Designing a minibinder for a Ruficoccus DUF3347 protein

The target is a DUF3347 domain-containing protein from Ruficoccus, and the sequence used here may cover just one domain of it. The binding site is made mostly of loops, with methionines, a tyrosine and a proline lying among charged residues. The binder is a helical protein of 64 residues. All structures here are predictions, and every verdict comes from scoring those modelled interfaces rather than from measurement.

Target sequence: MKTKNILALGLSLLLTNLLHAGDEVLAPGFVSALVPGYLSIEKGLAADDLPAAQKGAKGFLAVMDKAPDASKGAGRADEHLSKLAQAIAGAKDLAAAREAFQGLSVGMERLITHVGVSDDSSLYLLHCPMAFDGKGASWIQDDKSVANPYYGQKMLRCGSVQKQIAGETSEMNALGRPPVFVPAR

Starting binder: MSIIEREYRRLLREFPQHRELIRNWINVMREKRREHRRNGGSEEEFERRFRRKVKKFREYLRQQ

Computed backbone of the complex, before any changes:
């Protein structure tokens, strides 16, 4: 009995520590806090406005710095997104900012779909197949009005909504209820 | 007539509802051709790549 109790207590402490370290980066409230800075970058790039995009990146980084233990170098996902936002904040031109924004958009989509958000905001994944010399690129908006951040004004309307990744993907979910948060995937 | 101008006219006939998007995309292609020429690139390579991009762009317009 006592030996098994000691082992079970030790395992419970290990699981608690692992969940705590993982949960610091994966909390829906933290993902929701990142979204405004991300959307500010998107809008700045769509407007060909590098200073606005850099300001959005600094706001994104301010949230990253306040994450539990994230400012201490915890978690690889946290570090990767911070490096991309730093690249946008320090970008010398729109091309450099847009290249980093492509990676930031991939990371944000993964956070939103795997972790979720803590509010009922609608977020949409958009894609332009012509971006980056025909390689294509995706990004996220909080509305369906296409504002391409990779082309800006040269091809602002290039893109289409691929799917809703936060809020509800339809007016009614499979249970016949209105959406209240990001669907689990 | 250049390949870009020929395809521009064809796209406008096929997709008159997308006139502004077609014009903007063609202007991007004209800029890419100028840069390709400045870098000493071959006209044949540009045209081969452009034909592939037109095919992809036409497919995109069909879906809009």
């Amino acid at each position: 009995m006592k030996t098994k109790n000691i082992l079970a207590l030790g395992l419970s402490l290990l699981l608690t520590n692992l969940l705590h370290a993982g949960d610091e980066v994966l909390a829906p409230g933290f993902v929701s806090a990142l979204v405004p800075g991300y959307l500010s970058i998107e809008k700045g790039l769509a407007a060909d406005d590098l200073p606005a995009a850099q300001k959005g990146a600094k706001g994104f980084l301010a949230v990253m710095d306040k994450a539990p233990d994230a400012s201490k170098g915890a978690g690889r996902a946290d570090e990767h997104l911070s490096k991309l936002a730093q690249a946008i904040a320090g970008a010398k031109d729109l091309a450099a900012a847009r290249e980093a924004f492509q990676g930031l958009s991939v990371g944000m989509e993964r956070l939103i779909t795997h972790v979720g958000v803590s509010d009922d905001s609608s977020l949409y994944l958009l894609h332009c197949p012509m971006a980056f010399d025909g390689k294509g690129a995706s990004w996220i908006q909080d509305d369906k009005s296409v504002a391409n951040p990779y082309y800006g004004q040269k091809m602002l309307r290039c893109g289409s909504v691929q799917k809703q990744i936060a809020g509800e993907t339809s007016e009614m979910n499979a249970l016949g209820r209105p959406p209240v948060f990001v669907p689990a995937r | 007539m250049s390949i870009i101008e020929r395809e521009y006219r064809r796209l406008l006939r096929e997709f008159p509802q997308h006139r502004e998007l077609i014009r903007n995309w063609i202007n991007v292609m004209r800029e890419k051709r100028r840069e390709h020429r400045r870098n000493g690139g071959s006209e044949e390579e540009f045209e081969r790549r452009f034909r592939r991009k037109v095919k992809k762009f036409r497919e995109y317009l069909r879906q809009q």

In the starting model, the binder's second helix lies against target residues M130, Y151, K154 and M155. Its third helix meets P129, M130, G134 and G159, and both helices reach the target's D133. Each step makes a swap in the incumbent, the best design so far, and is judged against it.

Step 1. What does V28Y do? The binder's V28, in the second helix, rests against the target's Y151 and M155. Result: The variant is far inferior by the score. It cannot be placed on the target with confidence. Tyrosine is much larger than valine, and its ring probably does not fit the space.

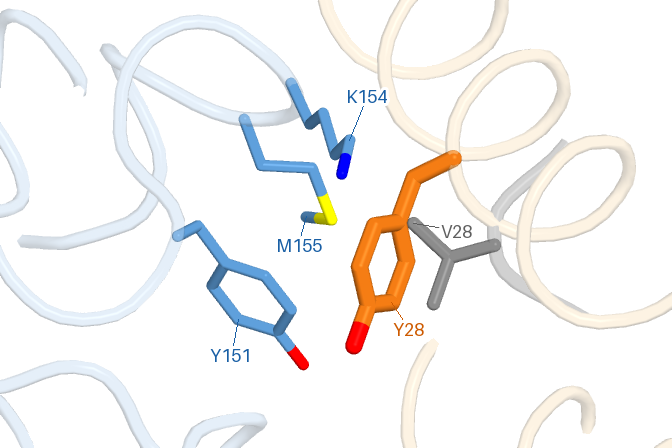
V28Y near the target's Y151, K154 and M155, with the old side chain in gray, the new one in orange and target residues in blue. These views use one predicted model apiece and draw its polar contacts as dashes; a bond that most other predictions lack is treated as absent in the text.

Step 2. How does Y60E fare? Y60, in the binder's third helix, lies against the target's P129 and G159 and hydrogen bonds to the G159 backbone. Result: By the score, this design is inferior by a wide margin. No reliable binding pose emerges. A ring suits the flat surfaces of proline and glycine, whereas glutamate likely gives up that packing and ordinarily cannot donate a hydrogen bond.

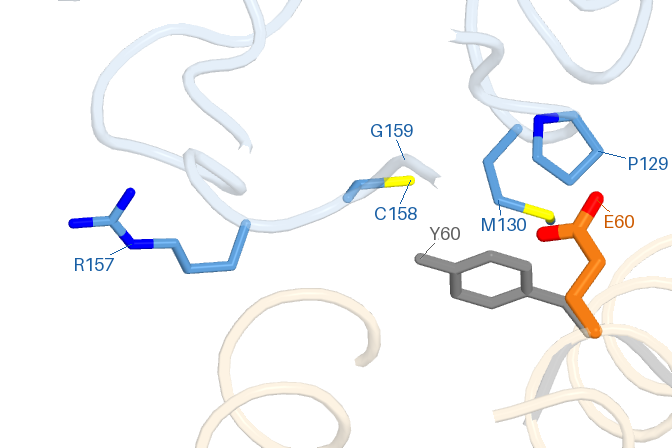
Y60E laid onto the earlier design's pose, with the target's P129, M130, R157, C158 and G159.

Step 3. What comes of Q64D? Q64, the binder's last residue, sits in a loop and only brushes the target's G159 and S160. Result: The score rates the swap inferior. D64 makes no consistent contact with the target. A short, charged side chain may prefer water, though losing so faint a contact hardly explains the drop.

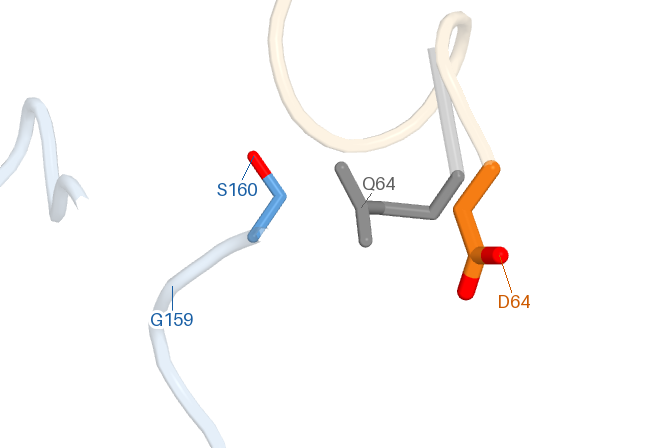
Q64D beside the target's G159 and S160.

Step 4. What happens with N24D? The binder's N24, in the second helix, grazes the target's K154 and M155. Result: The design is far superior by the score and becomes the incumbent. D24 settles against both residues, and the binder's L21 gains packing on M155 while V28 loses it. Aspartate is nearly the same shape as asparagine, so attraction to the positive K154 is a plausible cause, although no salt bridge between them is seen.

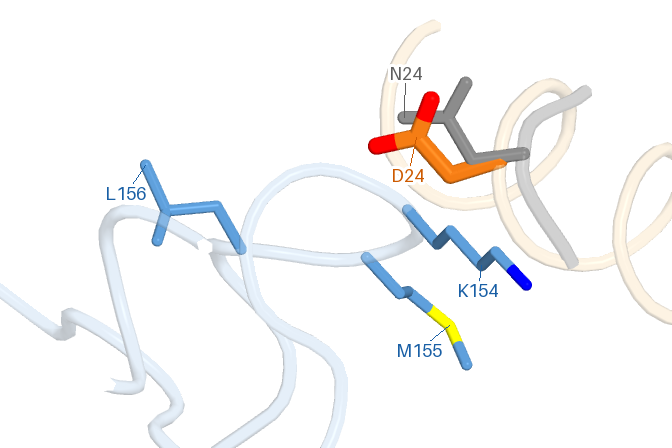
N24D with the target's K154, M155 and L156.

Step 5. How does F57L compare? F57, in the binder's third helix, presses on the target's M130. Result: Leucine is inferior by the score. L57 still meets M130, but the binder's D24 no longer packs on the target's K154, nor Y60 on C158. Aromatic rings pair well with methionine, and the smaller leucine may also let the surrounding interface shift.

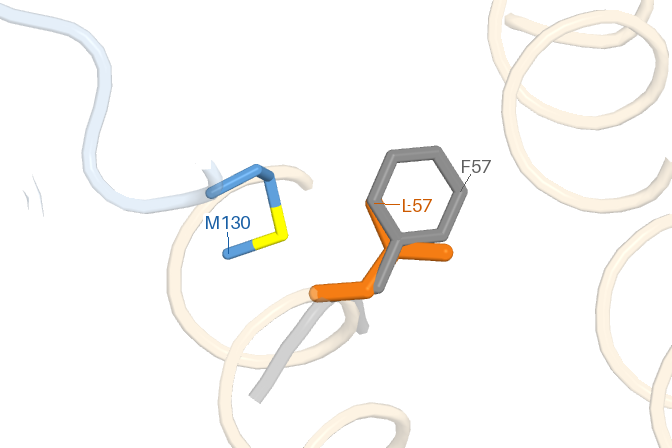
F57L next to the target's M130.

Step 6. What is the effect of K53R? The binder's K53, in the third helix, forms a salt bridge with the target's D133. Result: The score is essentially unchanged, and lysine stays. R53 makes the same bridge, which suggests that either long, positive side chain can serve here.

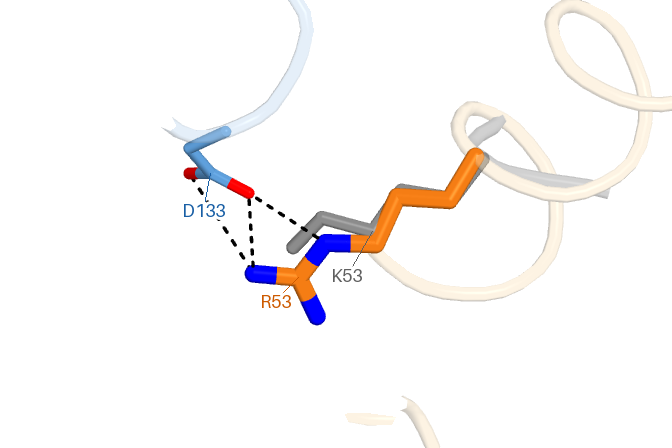
K53R and the target's D133.

Step 7. What does Q64T bring? The binder's terminal glutamine is again in only glancing contact with the target's G159 and S160. Result: The designs score about level, so the incumbent holds. T64 just brushes S160, and the binder's Y60 gains packing on G159. This loop position apparently accepts a short side chain, so length alone is unlikely to be the trouble with aspartate.

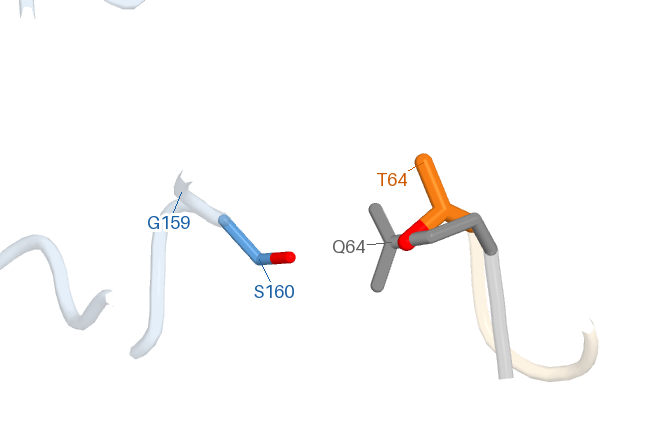
Q64T near the target's G159 and S160.

Step 8. Where does K32R lead? K32, in the binder's second helix, also makes a salt bridge to the target's D133. Result: By the score, arginine is inferior. R32 only skims the target's D133 and Y151, and the bridge is gone even though the charge remains. Its bulkier tip may sit awkwardly here, but the contacts do not establish why it scores lower.

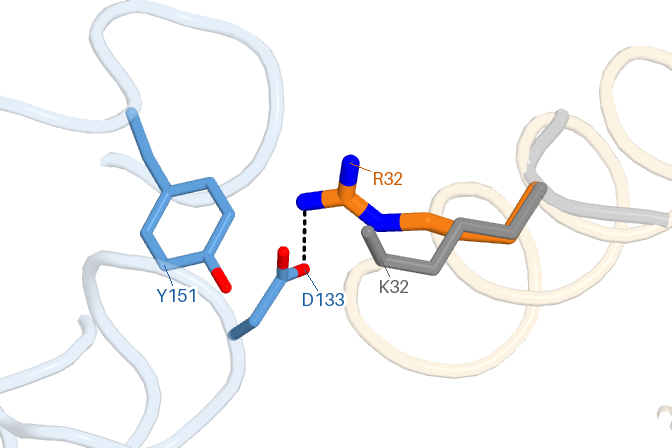
K32R with the target's D133 and Y151.

Step 9. And what of K32T? This swap replaces the same binder lysine, paired with the target's D133, with a small neutral residue. Result: The score hardly moves, and the incumbent is kept. T32 has no lasting contact with the target. The bridge therefore looks dispensable, and its loss alone is unlikely to account for the arginine result.

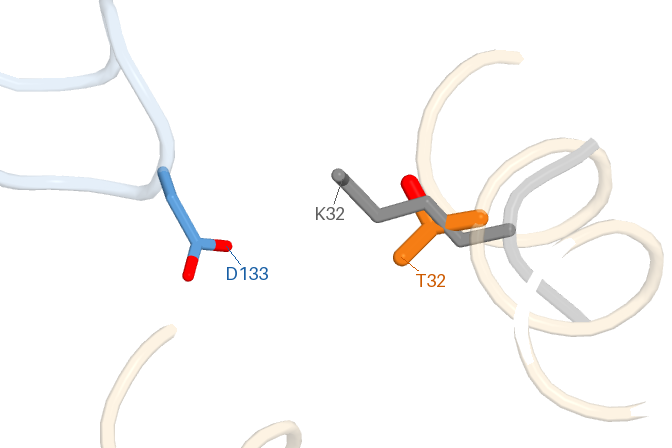
K32T near the target's D133.

Step 10. How does W25V turn out? The binder's W25, in the second helix, lies against the target's M130 and M155. Result: Valine proves far inferior by the score. The prediction no longer settles on a trustworthy pose. Valine is hydrophobic too, but it is probably too small to reach both methionines, and it has no aromatic face to offer them.

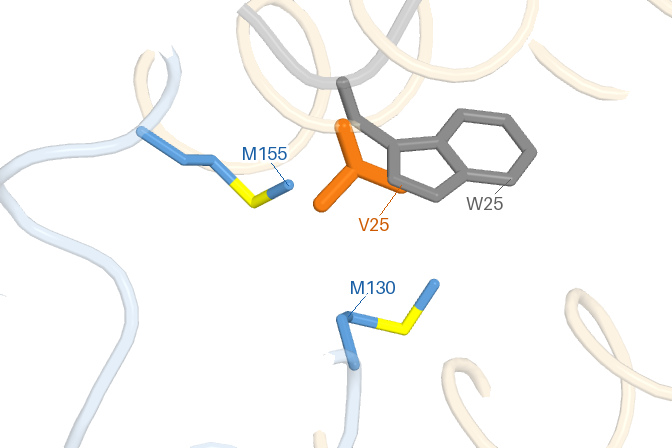
W25V with the target's M130 and M155.

Step 11. What follows from E31H? E31, in the binder's second helix, forms a salt bridge with the target's K154. Result: The variant comes out inferior by the score. H31 makes no dependable contact with the target. Histidine is mostly neutral and cannot replace the charge pairing, which fits the idea from step 4 that K154 favors acidic neighbors.

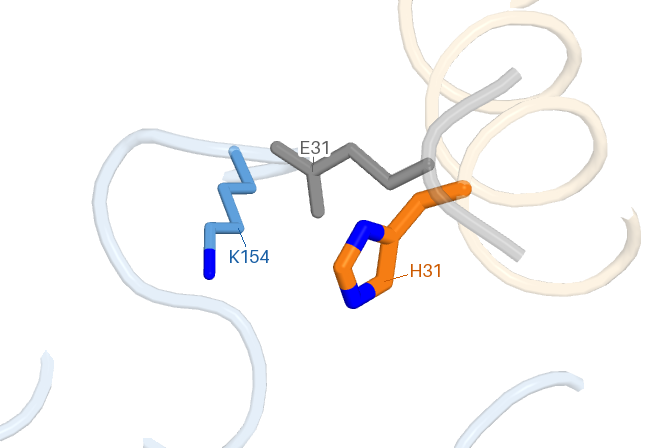
E31H beside the target's K154.

Step 12. What does L21K change? In the incumbent, L21 of the second helix nestles against the target's M155 and C158. Result: The score marks lysine as inferior. K21 only grazes the target's R157. The binder's D24 loses its packing on K154 and M155, while V28 regains M155. A charged side chain likely suits this sulfur-rich, nonpolar patch poorly, especially with a positive arginine close by.

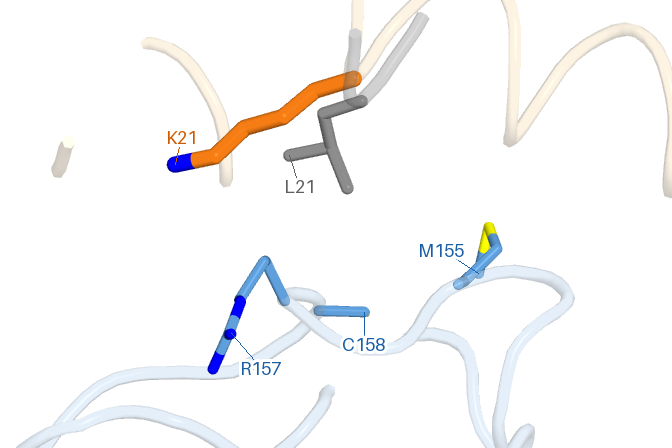
L21K with the target's M155, R157 and C158.

Step 13. How does V28S perform? The binder's V28 now packs on the target's Y151. Result: This design is inferior by the score, and greatly so. Its position on the target is uncertain. Serine is small and polar, so it probably leaves Y151 without a nonpolar partner. Together with step 1, this suggests that the position needs a compact hydrophobic residue.

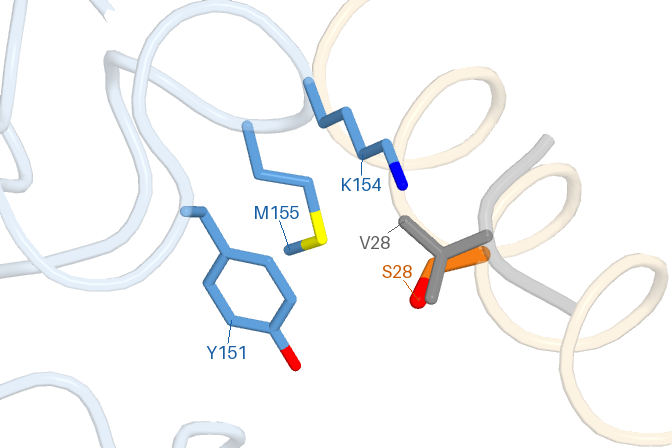
V28S near the target's Y151, K154 and M155.

Step 14. What is the outcome of W25F? The binder's tryptophan still contacts the target's M130 and M155. Result: Phenylalanine is superior by the score and joins D24 in the new incumbent. F25 keeps both methionine contacts. The binder's K53 gains packing on D133 and Y60 on G159, while K56 loses its hydrogen bond to the target's G134 backbone. The smaller ring may let the helices seat more closely while preserving the aromatic surface that valine lacks.

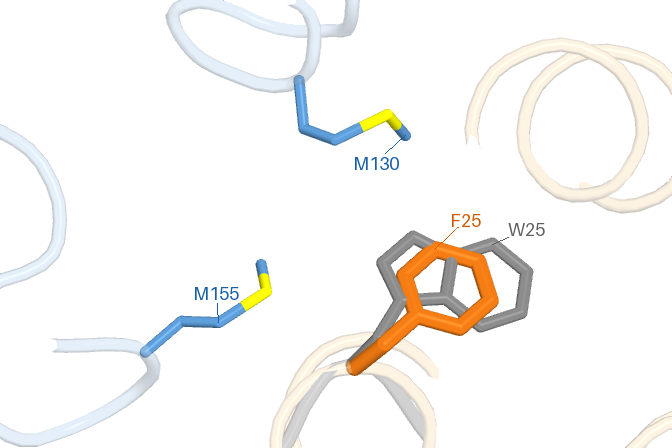
W25F with the target's M130 and M155.

Step 15. What difference does Q64L make? In the current incumbent, the binder's Q64 hydrogen bonds to the target's S160. Result: The score is much the same, and glutamine remains. L64 loses the bond and only lightly touches G159 and S160. The bond seems to add little, since neutral replacements are tolerated here and only the charged aspartate scores lower.

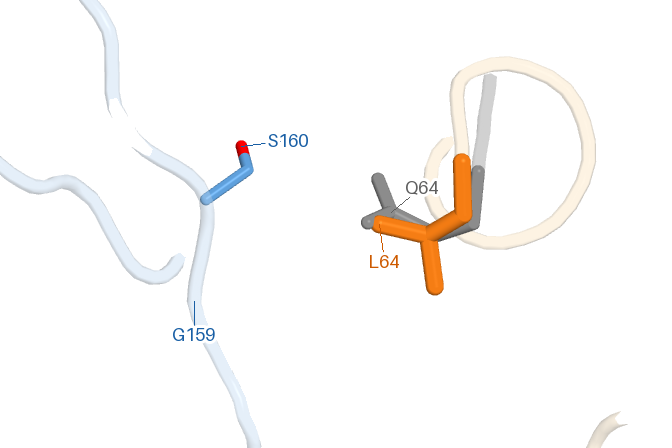
Q64L beside the target's G159 and S160.

Step 16. What happens with K32E? The swap reverses the charge of the binder's K32, which is salt-bridged to the target's D133. Result: Neither design is superior by the score, so the incumbent stands. E32 sits close to D133, like charge against like, with no evident penalty. As with threonine, charge here seems to matter little, perhaps because the binder's K53 is also available to pair with D133.

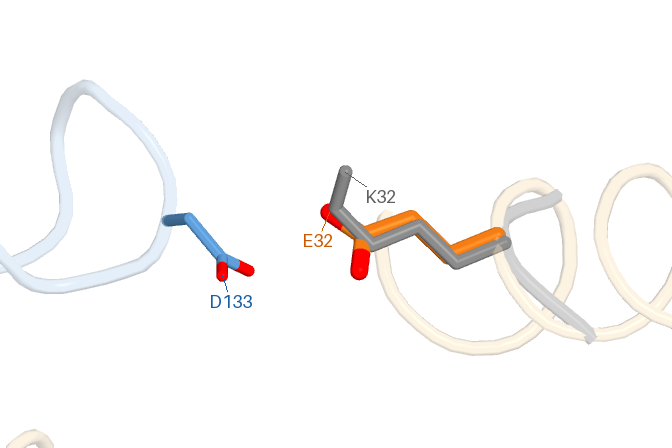
K32E next to the target's D133.

The best design overall is N24D/W25F. It is far superior to the starting binder by the score, and its interface is predicted with confidence.

Final binder: MSIIEREYRRLLREFPQHRELIRDFINVMREKRREHRRNGGSEEEFERRFRRKVKKFREYLRQQ

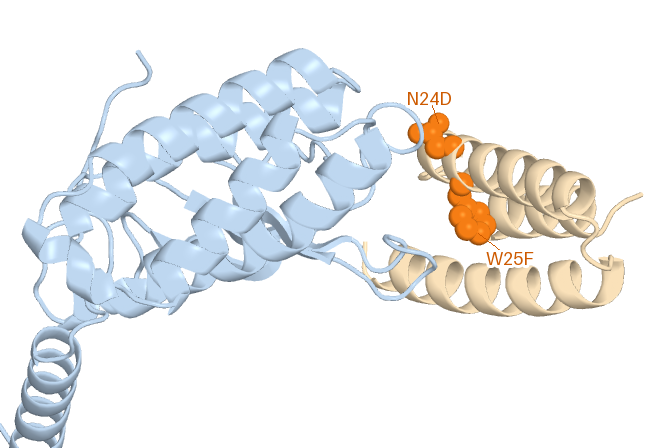
The whole final complex, with the target in pale blue, the binder in pale orange and the side chains that differ from the start as orange spheres.

So what does this target want from a binder? Above all, the predictions favor well-fitted nonpolar packing on its loops. Binder position 25 needs an aromatic ring against the target's M130 and M155, with phenylalanine preferred to tryptophan. Position 28 favors a compact valine against Y151, and position 60 a tyrosine that covers P129, C158 and G159 and bonds to the G159 backbone. The binder's F57 on M130 and L21 on M155 and C158 support this core. The binder's K56 also rests on P129, M130 and G134, but its importance is untested.

Among the charges, the predictions favor acidic residues at binder positions 24 and 31, beside the target's K154. Near the target's D133 there is more freedom: position 53 accepts lysine or arginine, and position 32 accepts lysine, threonine or glutamate. Position 64 tolerates glutamine, threonine or leucine.

The swaps the predictions disfavor most are tyrosine or serine at binder position 28, valine at 25 and glutamate at 60. Smaller penalties argue against lysine at 21, histidine at 31, arginine at 32, leucine at 57 and aspartate at 64.